Q: Here are the two chains, the target first.
Target, MmcQ-like protein (possibly one domain of it): MDDSAFRDYCLGLPGAFEDHPFGPGATVFKVAGSPEGRVKMFALLWDGSDPARANLKCEPILADQLRAAHPEITPGYHMSKKHWNTVACAGSLDDATVRDLIEDSYDLVVESLPKAERERLGWKGLTRG
Starting binder, a 63-residue minibinder: QMPSLSELFLMFLRRLLRKFNAAKSPEEKRKVIRKYERDFKEIFGENEDLTERFAEVVKKLKQ

Structure prediction before any mutation:
């Protein structure tokens, strides 16, 4: 998955938007349930990577399993290694797997929002069968 | 390729200062500070040394 596809998928999620707190070189994807609502980061894309390389939030137990199964997944670069992975979006990670990892990160972040904000987003996450 | 921790922090501070200086009112300047405080916490907040350094920068910007 390239940078453009990663960016487009993140921005397609409910309430998602991008920001550049570093200027050029990295893109941060954030979510808010309303304009005055709590803003949370769910992804950081290291711009100009080939393949795409991003930090994504992950449950700690799942993060350990993912790193054991995929050499492309390493402890979060410059972020909490317990809660974040760095994902190189290539090799054993097909695009469907990368999209699932993006959604997992988004879901964790949305769960941390107040109930009213979560309901405004309408996100069902992985519990939607 | 990916910046070092020190480089990333300096890029963050440079962007903060540019946005702060470009803001045309005290209210806009306060909004810039609050935004960067929030972003700092999510990106760097577990780093105690950077937290102290960032707090010093913010204190100077607030006078």
């Amino acid at each position: 998955m390239d940078d453009s596809a990663f960016r487009d998928y993140c921005l397609g999620l409910p309430g998602a938007f991008e920001d550049h707190p570093f200027g050029p070189g990295a893109t941060v994807f954030k979510v808010a349930g309303s304009p005055e609502g709590r803003v949370k980061m769910f992804a950081l894309l290291w711009d100009g990577s080939d393949p795409a390389r991003a930090n994504l939030k992950c449950e700690p137990i799942l993060a350990d399993q993912l790193r054991a199964a995929h050499p492309e997944i390493t402890p979060g670069y410059h972020m909490s290694k317990k809660h974040w992975n760095t994902v190189a979006c290539a090799g054993s990670l097909d695009d469907a797997t990368v999209r699932d990892l993006i959604e997992d990160s988004y879901d964790l972040v949305v769960e941390s929002l107040p109930k009213a904000e979560r309901e405004r987003l309408g996100w069902k996450g992985l519990t939607r069968g | 390729q990916m910046p070092s921790l020190s480089e990333l922090f300096l890029m963050f501070l440079r962007r903060l200062l540019r946005k702060f200086n470009a803001a045309k009112s005290p209210e806009e300047k306060r909004k810039v500070i609050r935004k960067y405080e929030r972003d700092f916490k999510e990106i760097f907040g577990e780093n105690e040394d950077l937290t102290e350094r960032f707090a010093e920068v913010v204190k100077k910007l607030k006078q």
What does the site look like?

A: The target offers a greasy, aromatic patch, with F22, W46 and H78 at its heart and P21 beside them. Charged residues D19, K30 and K40 lie along one side, and S80 sits in a nearby loop. The binder covers the patch with its first loop (M2, P3) and helix 1 (L5, L8, M11, F12, R15). Helix 2 brings K35, D39 and E42 to the charges and I43 and F44 to F22, while E46 in the following loop meets S80. All of this is computed: the structures and every effect on binding described here come from a prediction model, not from a laboratory test.

Q: Start with a double mutation on helix 2, R38I with E42D. Where does that variant land relative to the running best, which for now is the starting design?

A: On par, by prediction, so the starting design stays. Residue 38 only grazes the target's V39 before and after. D42 keeps E42's salt bridge with K40 and its packing against M41, but loses the hydrogen bond to M41's backbone. Keeping the negative charge opposite K40 may be what matters most here.

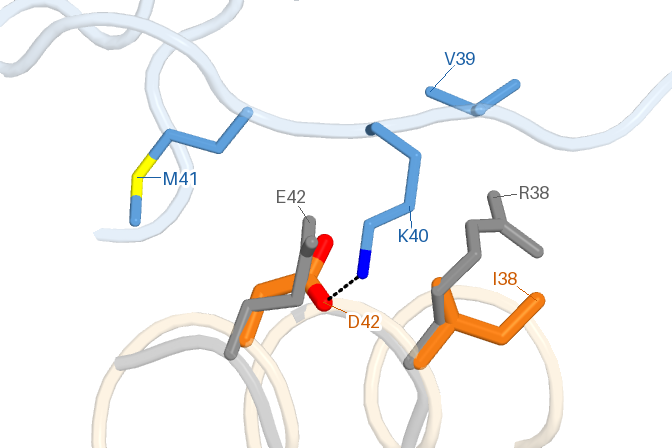
Close-up of R38I and E42D near target residues V39, K40 and M41, with the old side chains gray, the new ones orange and the target's residues blue. Here and below, any dashes link polar atoms that lie close in one sampled model; the discussion ignores those that don't recur across predictions.

Q: Now two loop positions, S4G and E46V. Would this variant outcompete the running best for the target?

A: Plausibly not; the two look evenly matched in the model, and the starting design is kept. Position 4 makes only slight contact with Y77 and H78 either way. E46 both hydrogen-bonds to S80 and packs against it; V46 keeps just the packing. That polar contact may be worth little, though S4G changes at the same time.

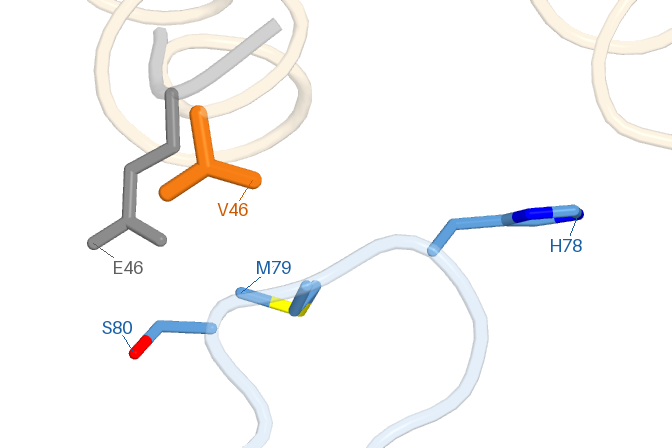
Close-up of E46V near target residues H78, M79 and S80.

Q: Next is K35N, alone, on helix 2. Would you be so kind as to tell me whether it binds the target more tightly or more loosely than the running best does?

A: Neither; it is predicted to bind about as well, and the running best is unchanged. K35 forms a salt bridge with D19 but also sits near K30, a like charge. N35 has no lasting contact. Nearby, R38 now packs against V39, while E42 loses its packing on K40. Perhaps the lost attraction and the relieved repulsion roughly cancel.

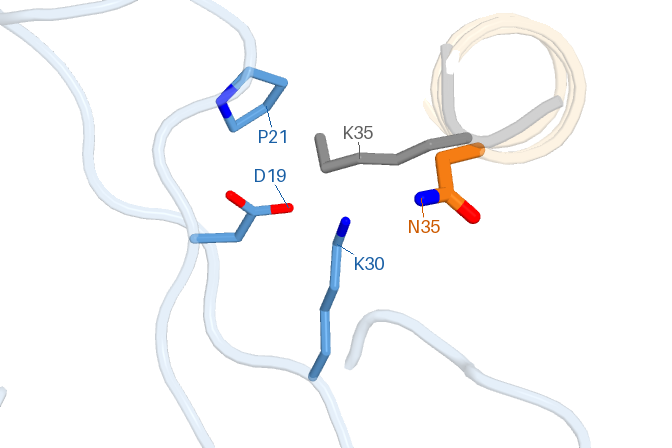
Close-up of K35N near target residues D19, P21 and K30.

Q: Take K35Y together with I43W, both on helix 2. Would that design bind the target weaker than the running best, or stronger?

A: Weaker, most likely, according to the model, so it is dropped. I43 nestles against F22 and M41, and K35 has its salt bridge with D19. Neither new aromatic side chain gets a position the model trusts, so their contacts can't be read. Bulk may be hard to fit here, but the pair can't be separated.

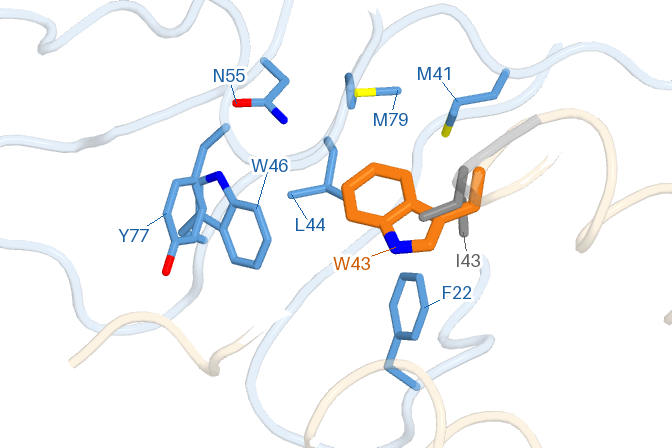
Close-up of I43W near target residues F22, M41, L44, W46, N55, Y77 and M79.

Q: D39R reverses a charge on helix 2. Where does the variant land relative to the running best?

A: Below it, by prediction, and the starting design stays. D39 forms a salt bridge with K30 and packs on P21, despite sitting near D19, another negative charge. The model can't place R39 reliably. A likely reason for the loss is that a positive side chain can't replace the attraction to K30.

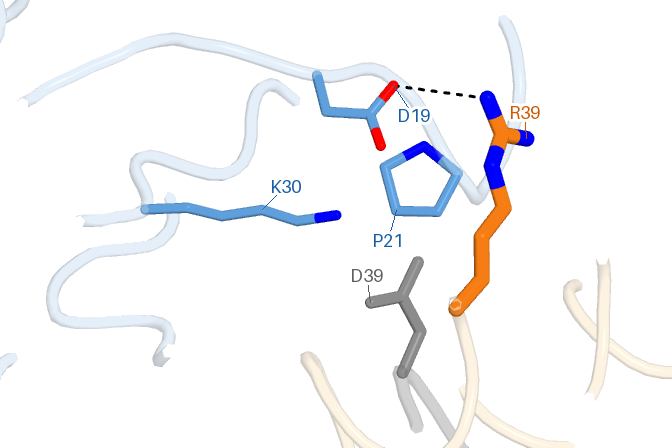
Close-up of D39R near target residues D19, P21 and K30.

Q: On helix 1, L8N swaps a greasy side chain for a polar one. Would the variant outcompete the running best for the target?

A: No, plausibly it would lose, the model suggests, and it isn't carried forward. L8 touches F22, W46 and H78, the core of the patch. N8 has no dependable placement, so its own contacts stay unknown. Asparagine is smaller and polar, which probably suits such greasy surroundings poorly.

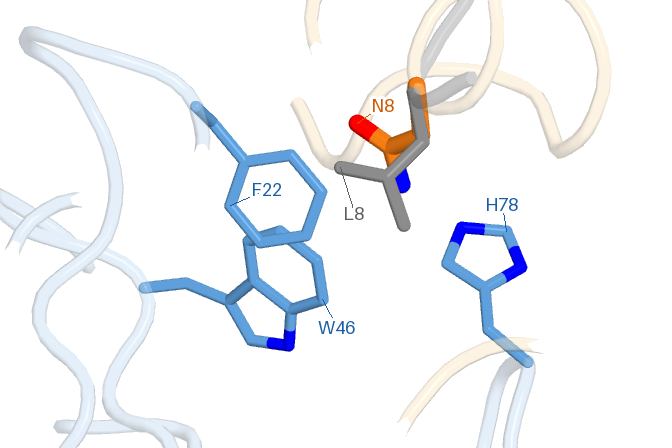
Close-up of L8N near target residues F22, W46 and H78.

Q: Further along helix 1 comes R15F. Would you be so kind as to tell me whether this design binds the target more tightly or more loosely than the running best does?

A: Neither; it is expected to bind about as well, and the starting design remains the reference. R15 packs against P21, F22 and G23. F15 keeps F22 and G23 and trades P21 for P24. The similar amount of packing may explain the tie, and R15's positive charge doesn't appear essential.

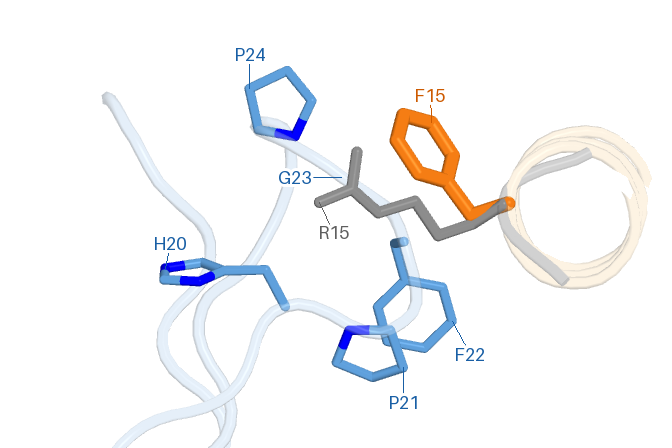
Close-up of R15F near target residues H20, P21, F22, G23 and P24.

Q: Two helix 2 mutations come together, R38N and F44L. Would the variant bind the target weaker than the running best, or stronger?

A: Stronger, most likely, in the model's view, so N38 and L44 are both carried forward. The contacts don't explain it: residue 38 still only brushes V39, and F44's packing on F22 shrinks to a light touch on F22 and H78. Neither mutation can be credited separately.

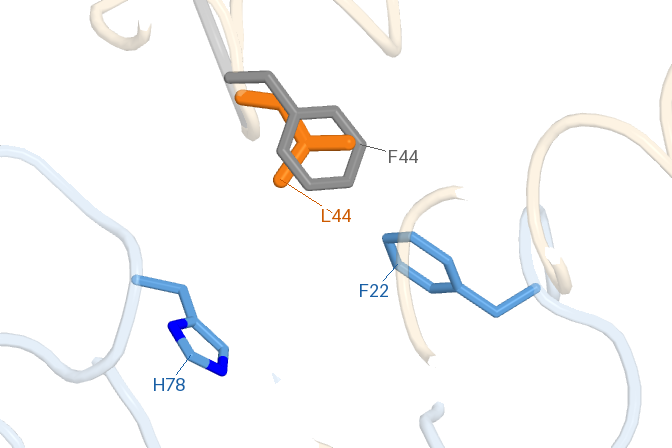
Close-up of F44L near target residues F22 and H78.

Q: With N38 and L44 in place, L5V trims a side chain at the start of helix 1. Where does it land relative to the running best?

A: Below it, by prediction; L5 stays. L5 packs on H78, and its backbone hydrogen-bonds to the same residue. V5 still packs there, but the backbone bond is gone. That loss, along with the smaller side chain, is a plausible reason for the weaker result.

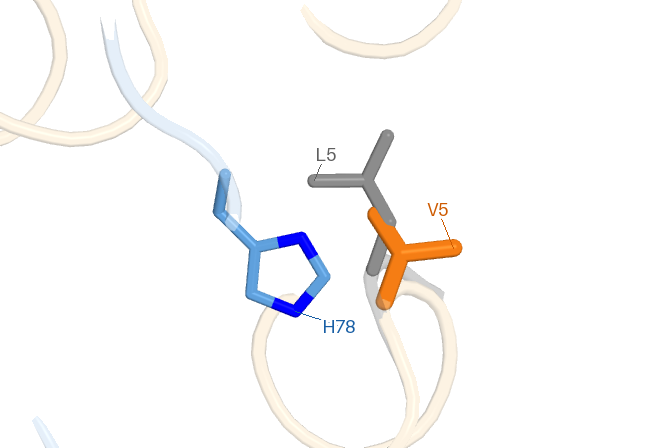
Close-up of L5V near target residue H78.

Q: R15E reverses the charge at position 15 on helix 1. Would this variant outcompete the running best for the target?

A: Yes, plausibly it would, and by a large predicted margin, so E15 is carried forward. In the running best, R15 hydrogen-bonds to H20's backbone and packs on P21 and G23. E15 gives up that bond and packs on P21, F22 and G23. So modest a change in contacts doesn't account for so large a gain. A negative charge may simply suit this spot better.

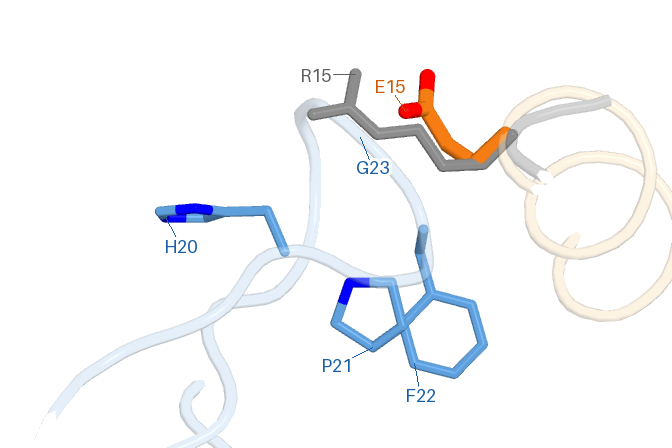
Close-up of R15E near target residues H20, P21, F22 and G23.

Q: Now Q1V, at the very start of the chain, with D39S on helix 2. Would you be so kind as to tell me whether this design binds the target more tightly or more loosely than the running best does?

A: Far more loosely, the model predicts, so neither mutation is kept. V1 gains a faint touch on D47, G48 and S49, where Q1 has nothing steady. S39 keeps a hydrogen bond to K30 but loses D39's salt bridge and its packing on P21. Losing the charge probably hurts, as it may in D39R, though Q1V's share is unknown.

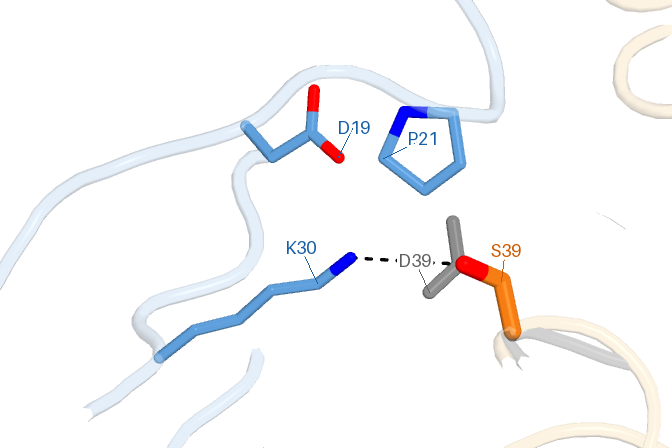
Close-up of D39S near target residues D19, P21 and K30.

Q: E15N on helix 1 and E42Q on helix 2 each remove a negative charge. Would the variant bind the target weaker than the running best, or stronger?

A: Weaker, most likely, by the model's reckoning, so both glutamates stay. N15 gains hydrogen bonds to the backbone of H20 and P21 but loses its packing on G23. Q42 bonds to the backbone of V39 and M41, yet has no salt bridge with K40. Extra hydrogen bonds don't seem to make up for the missing charges, but the two mutations can't be told apart.

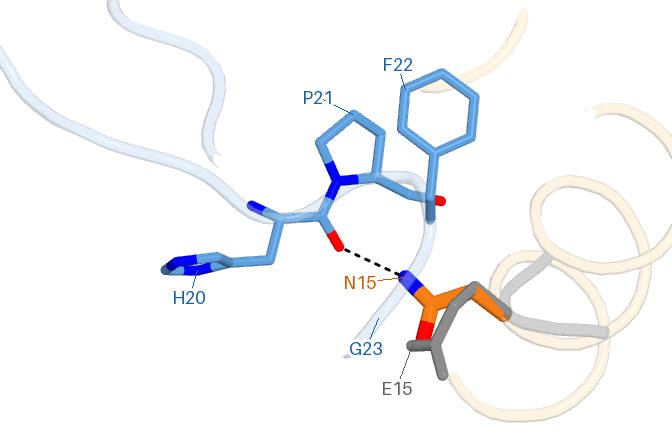
Close-up of E15N near target residues H20, P21, F22 and G23.

Q: L10Q on helix 1 and E27A on helix 2 are next. Where does this design land relative to the running best?

A: Above it, by prediction, so Q10 and A27 are carried forward. Neither position has a steady contact with the target, before or after. The interface therefore offers no explanation, and the credit can't be divided.

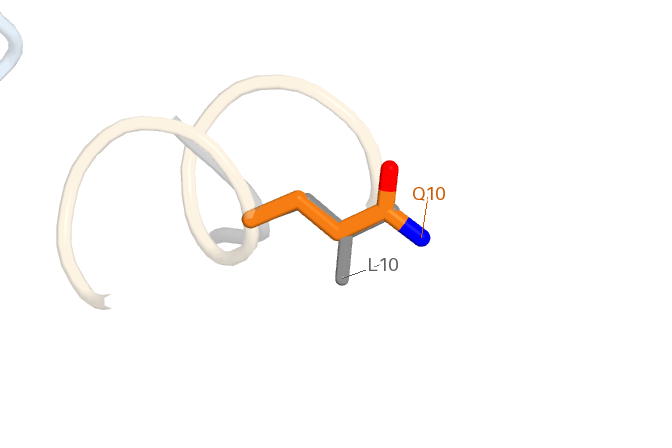
Close-up of L10Q, with no target residue close enough to be drawn.

Q: In the first loop, P3L replaces a proline. Would the variant outcompete the running best for the target?

A: No, plausibly it would lose, on the model's evidence, and P3 stays. P3 packs on W46 while its backbone hydrogen-bonds to Y77 and H78. L3 keeps the backbone bonds but no longer packs on W46. Losing that greasy contact is the likely cost.

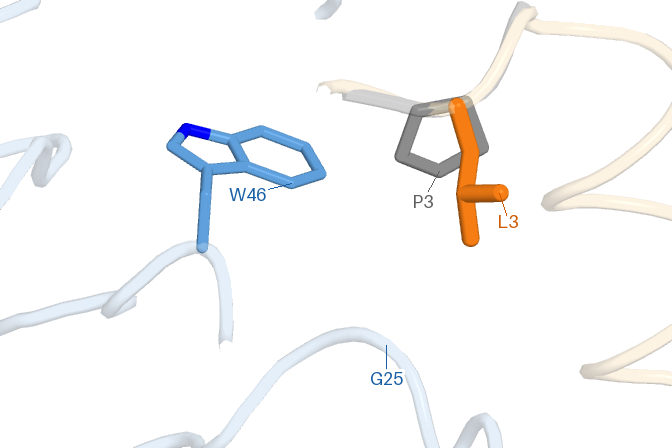
Close-up of P3L near target residues G25 and W46.

Q: E46N revisits the loop after helix 2, this time alone. Would you be so kind as to tell me whether it binds the target more tightly or more loosely than the running best does?

A: Neither; its predicted binding is about equal, and E46 is retained. E46 hydrogen-bonds to S80 and packs on it, whereas N46 only skims M79 and S80. As with E46V, little seems to depend on this edge contact.

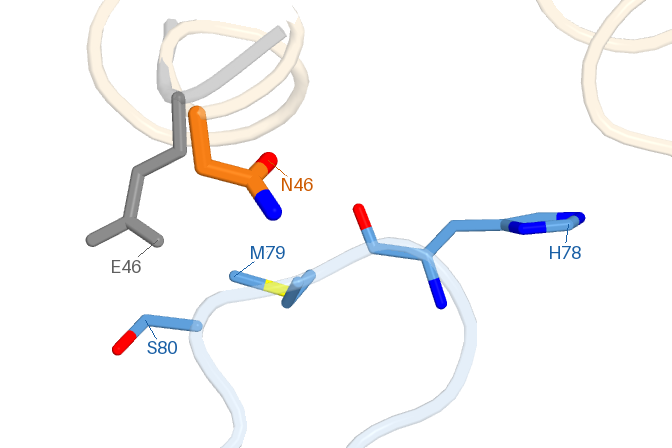
Close-up of E46N near target residues H78, M79 and S80.

Q: F12W puts a larger aromatic on helix 1. Would the variant bind the target weaker than the running best, or stronger?

A: Weaker, most likely, and by a wide predicted margin, so F12 stays. F12 packs on both P21 and F22; W12 keeps only F22. E42 gains packing on M41, which evidently doesn't compensate. Tryptophan may be too large for this place.

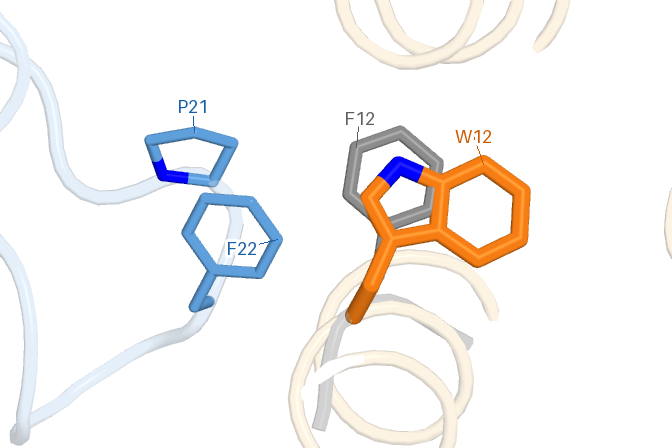
Close-up of F12W near target residues P21 and F22.

Q: L5F enlarges the side chain that L5V trims. Where does it land relative to the running best?

A: Below it, by prediction, and L5 is kept again. F5 retains both the packing on H78 and the backbone hydrogen bond, so the listed contacts don't explain the drop. With valine also weaker, leucine's size may simply fit best.

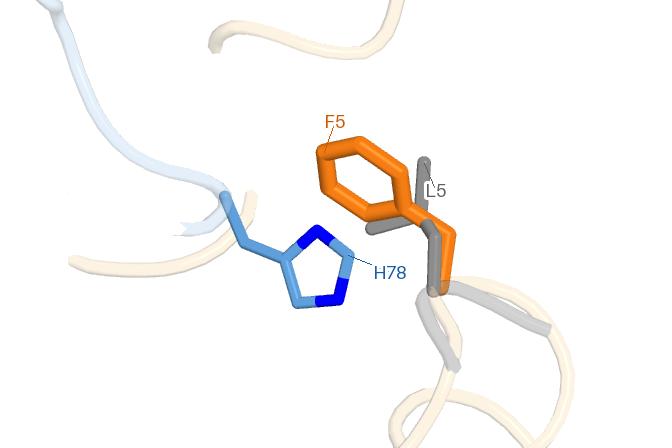
Close-up of L5F near target residue H78.

Q: P3E in the first loop joins F12V on helix 1. Would this design outcompete the running best for the target?

A: No, plausibly it would lose, and badly, the model indicates; it isn't carried forward. E3 has no steady contact, so P3's packing on W46 and its backbone bonds to Y77 and H78 both go. V12 keeps F22 but not P21. The binder also shifts, costing M2 its packing on W46 and R53, and L5 its backbone bond to H78. A charged side chain probably suits the spot beside W46 poorly, but the two mutations share the blame.

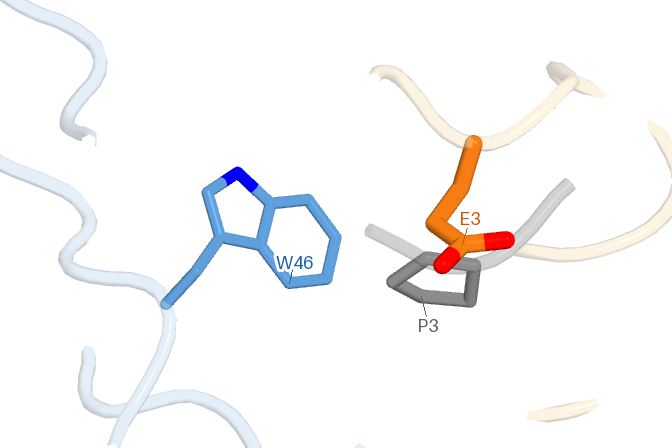
Close-up of P3E near target residue W46.

Q: Which design is the overall best, then?

A: The one combining R38N, F44L, R15E, L10Q and E27A, with a predicted affinity far above the starting design's. The model is confident of its interface, where N38 now hydrogen-bonds to V39's backbone.
Best design: QMPSLSELFQMFLRELLRKFNAAKSPAEKRKVIRKYENDFKEILGENEDLTERFAEVVKKLKQ

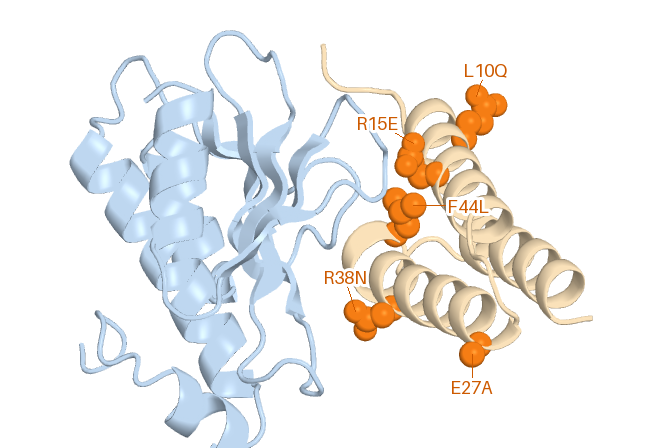
The whole final complex, with the target pale blue, the binder pale orange and the side chains that differ from the start as orange spheres.

Q: What does this target want from a binder?

A: The predictions favor a greasy face on the patch around F22, W46 and H78. That means leucine at 5, where both smaller and larger side chains lose, and leucine rather than a polar residue at 8. Proline suits position 3, against W46, and phenylalanine suits 12, where it reaches both P21 and F22.

Around that face, charge matters. Aspartate at 39 is favored opposite K30, since both replacements lose, one of them alongside another mutation. An acidic residue at 42 looks sensible opposite K40, though it is only tested in pairs. Glutamate at 15 is strongly favored over arginine, for reasons the contacts don't show.

Positions 35 and 46 are more forgiving: K35N and E46N each cost nothing in the model. Avoid polar or charged residues against the greasy patch, a positive charge at 39, and oversized aromatics at 12. Be wary of them at 35 and 43 too, where the evidence comes from a single pair. The gains from R38N with F44L, and from L10Q with E27A, are best treated as joint effects until each mutation is tried alone.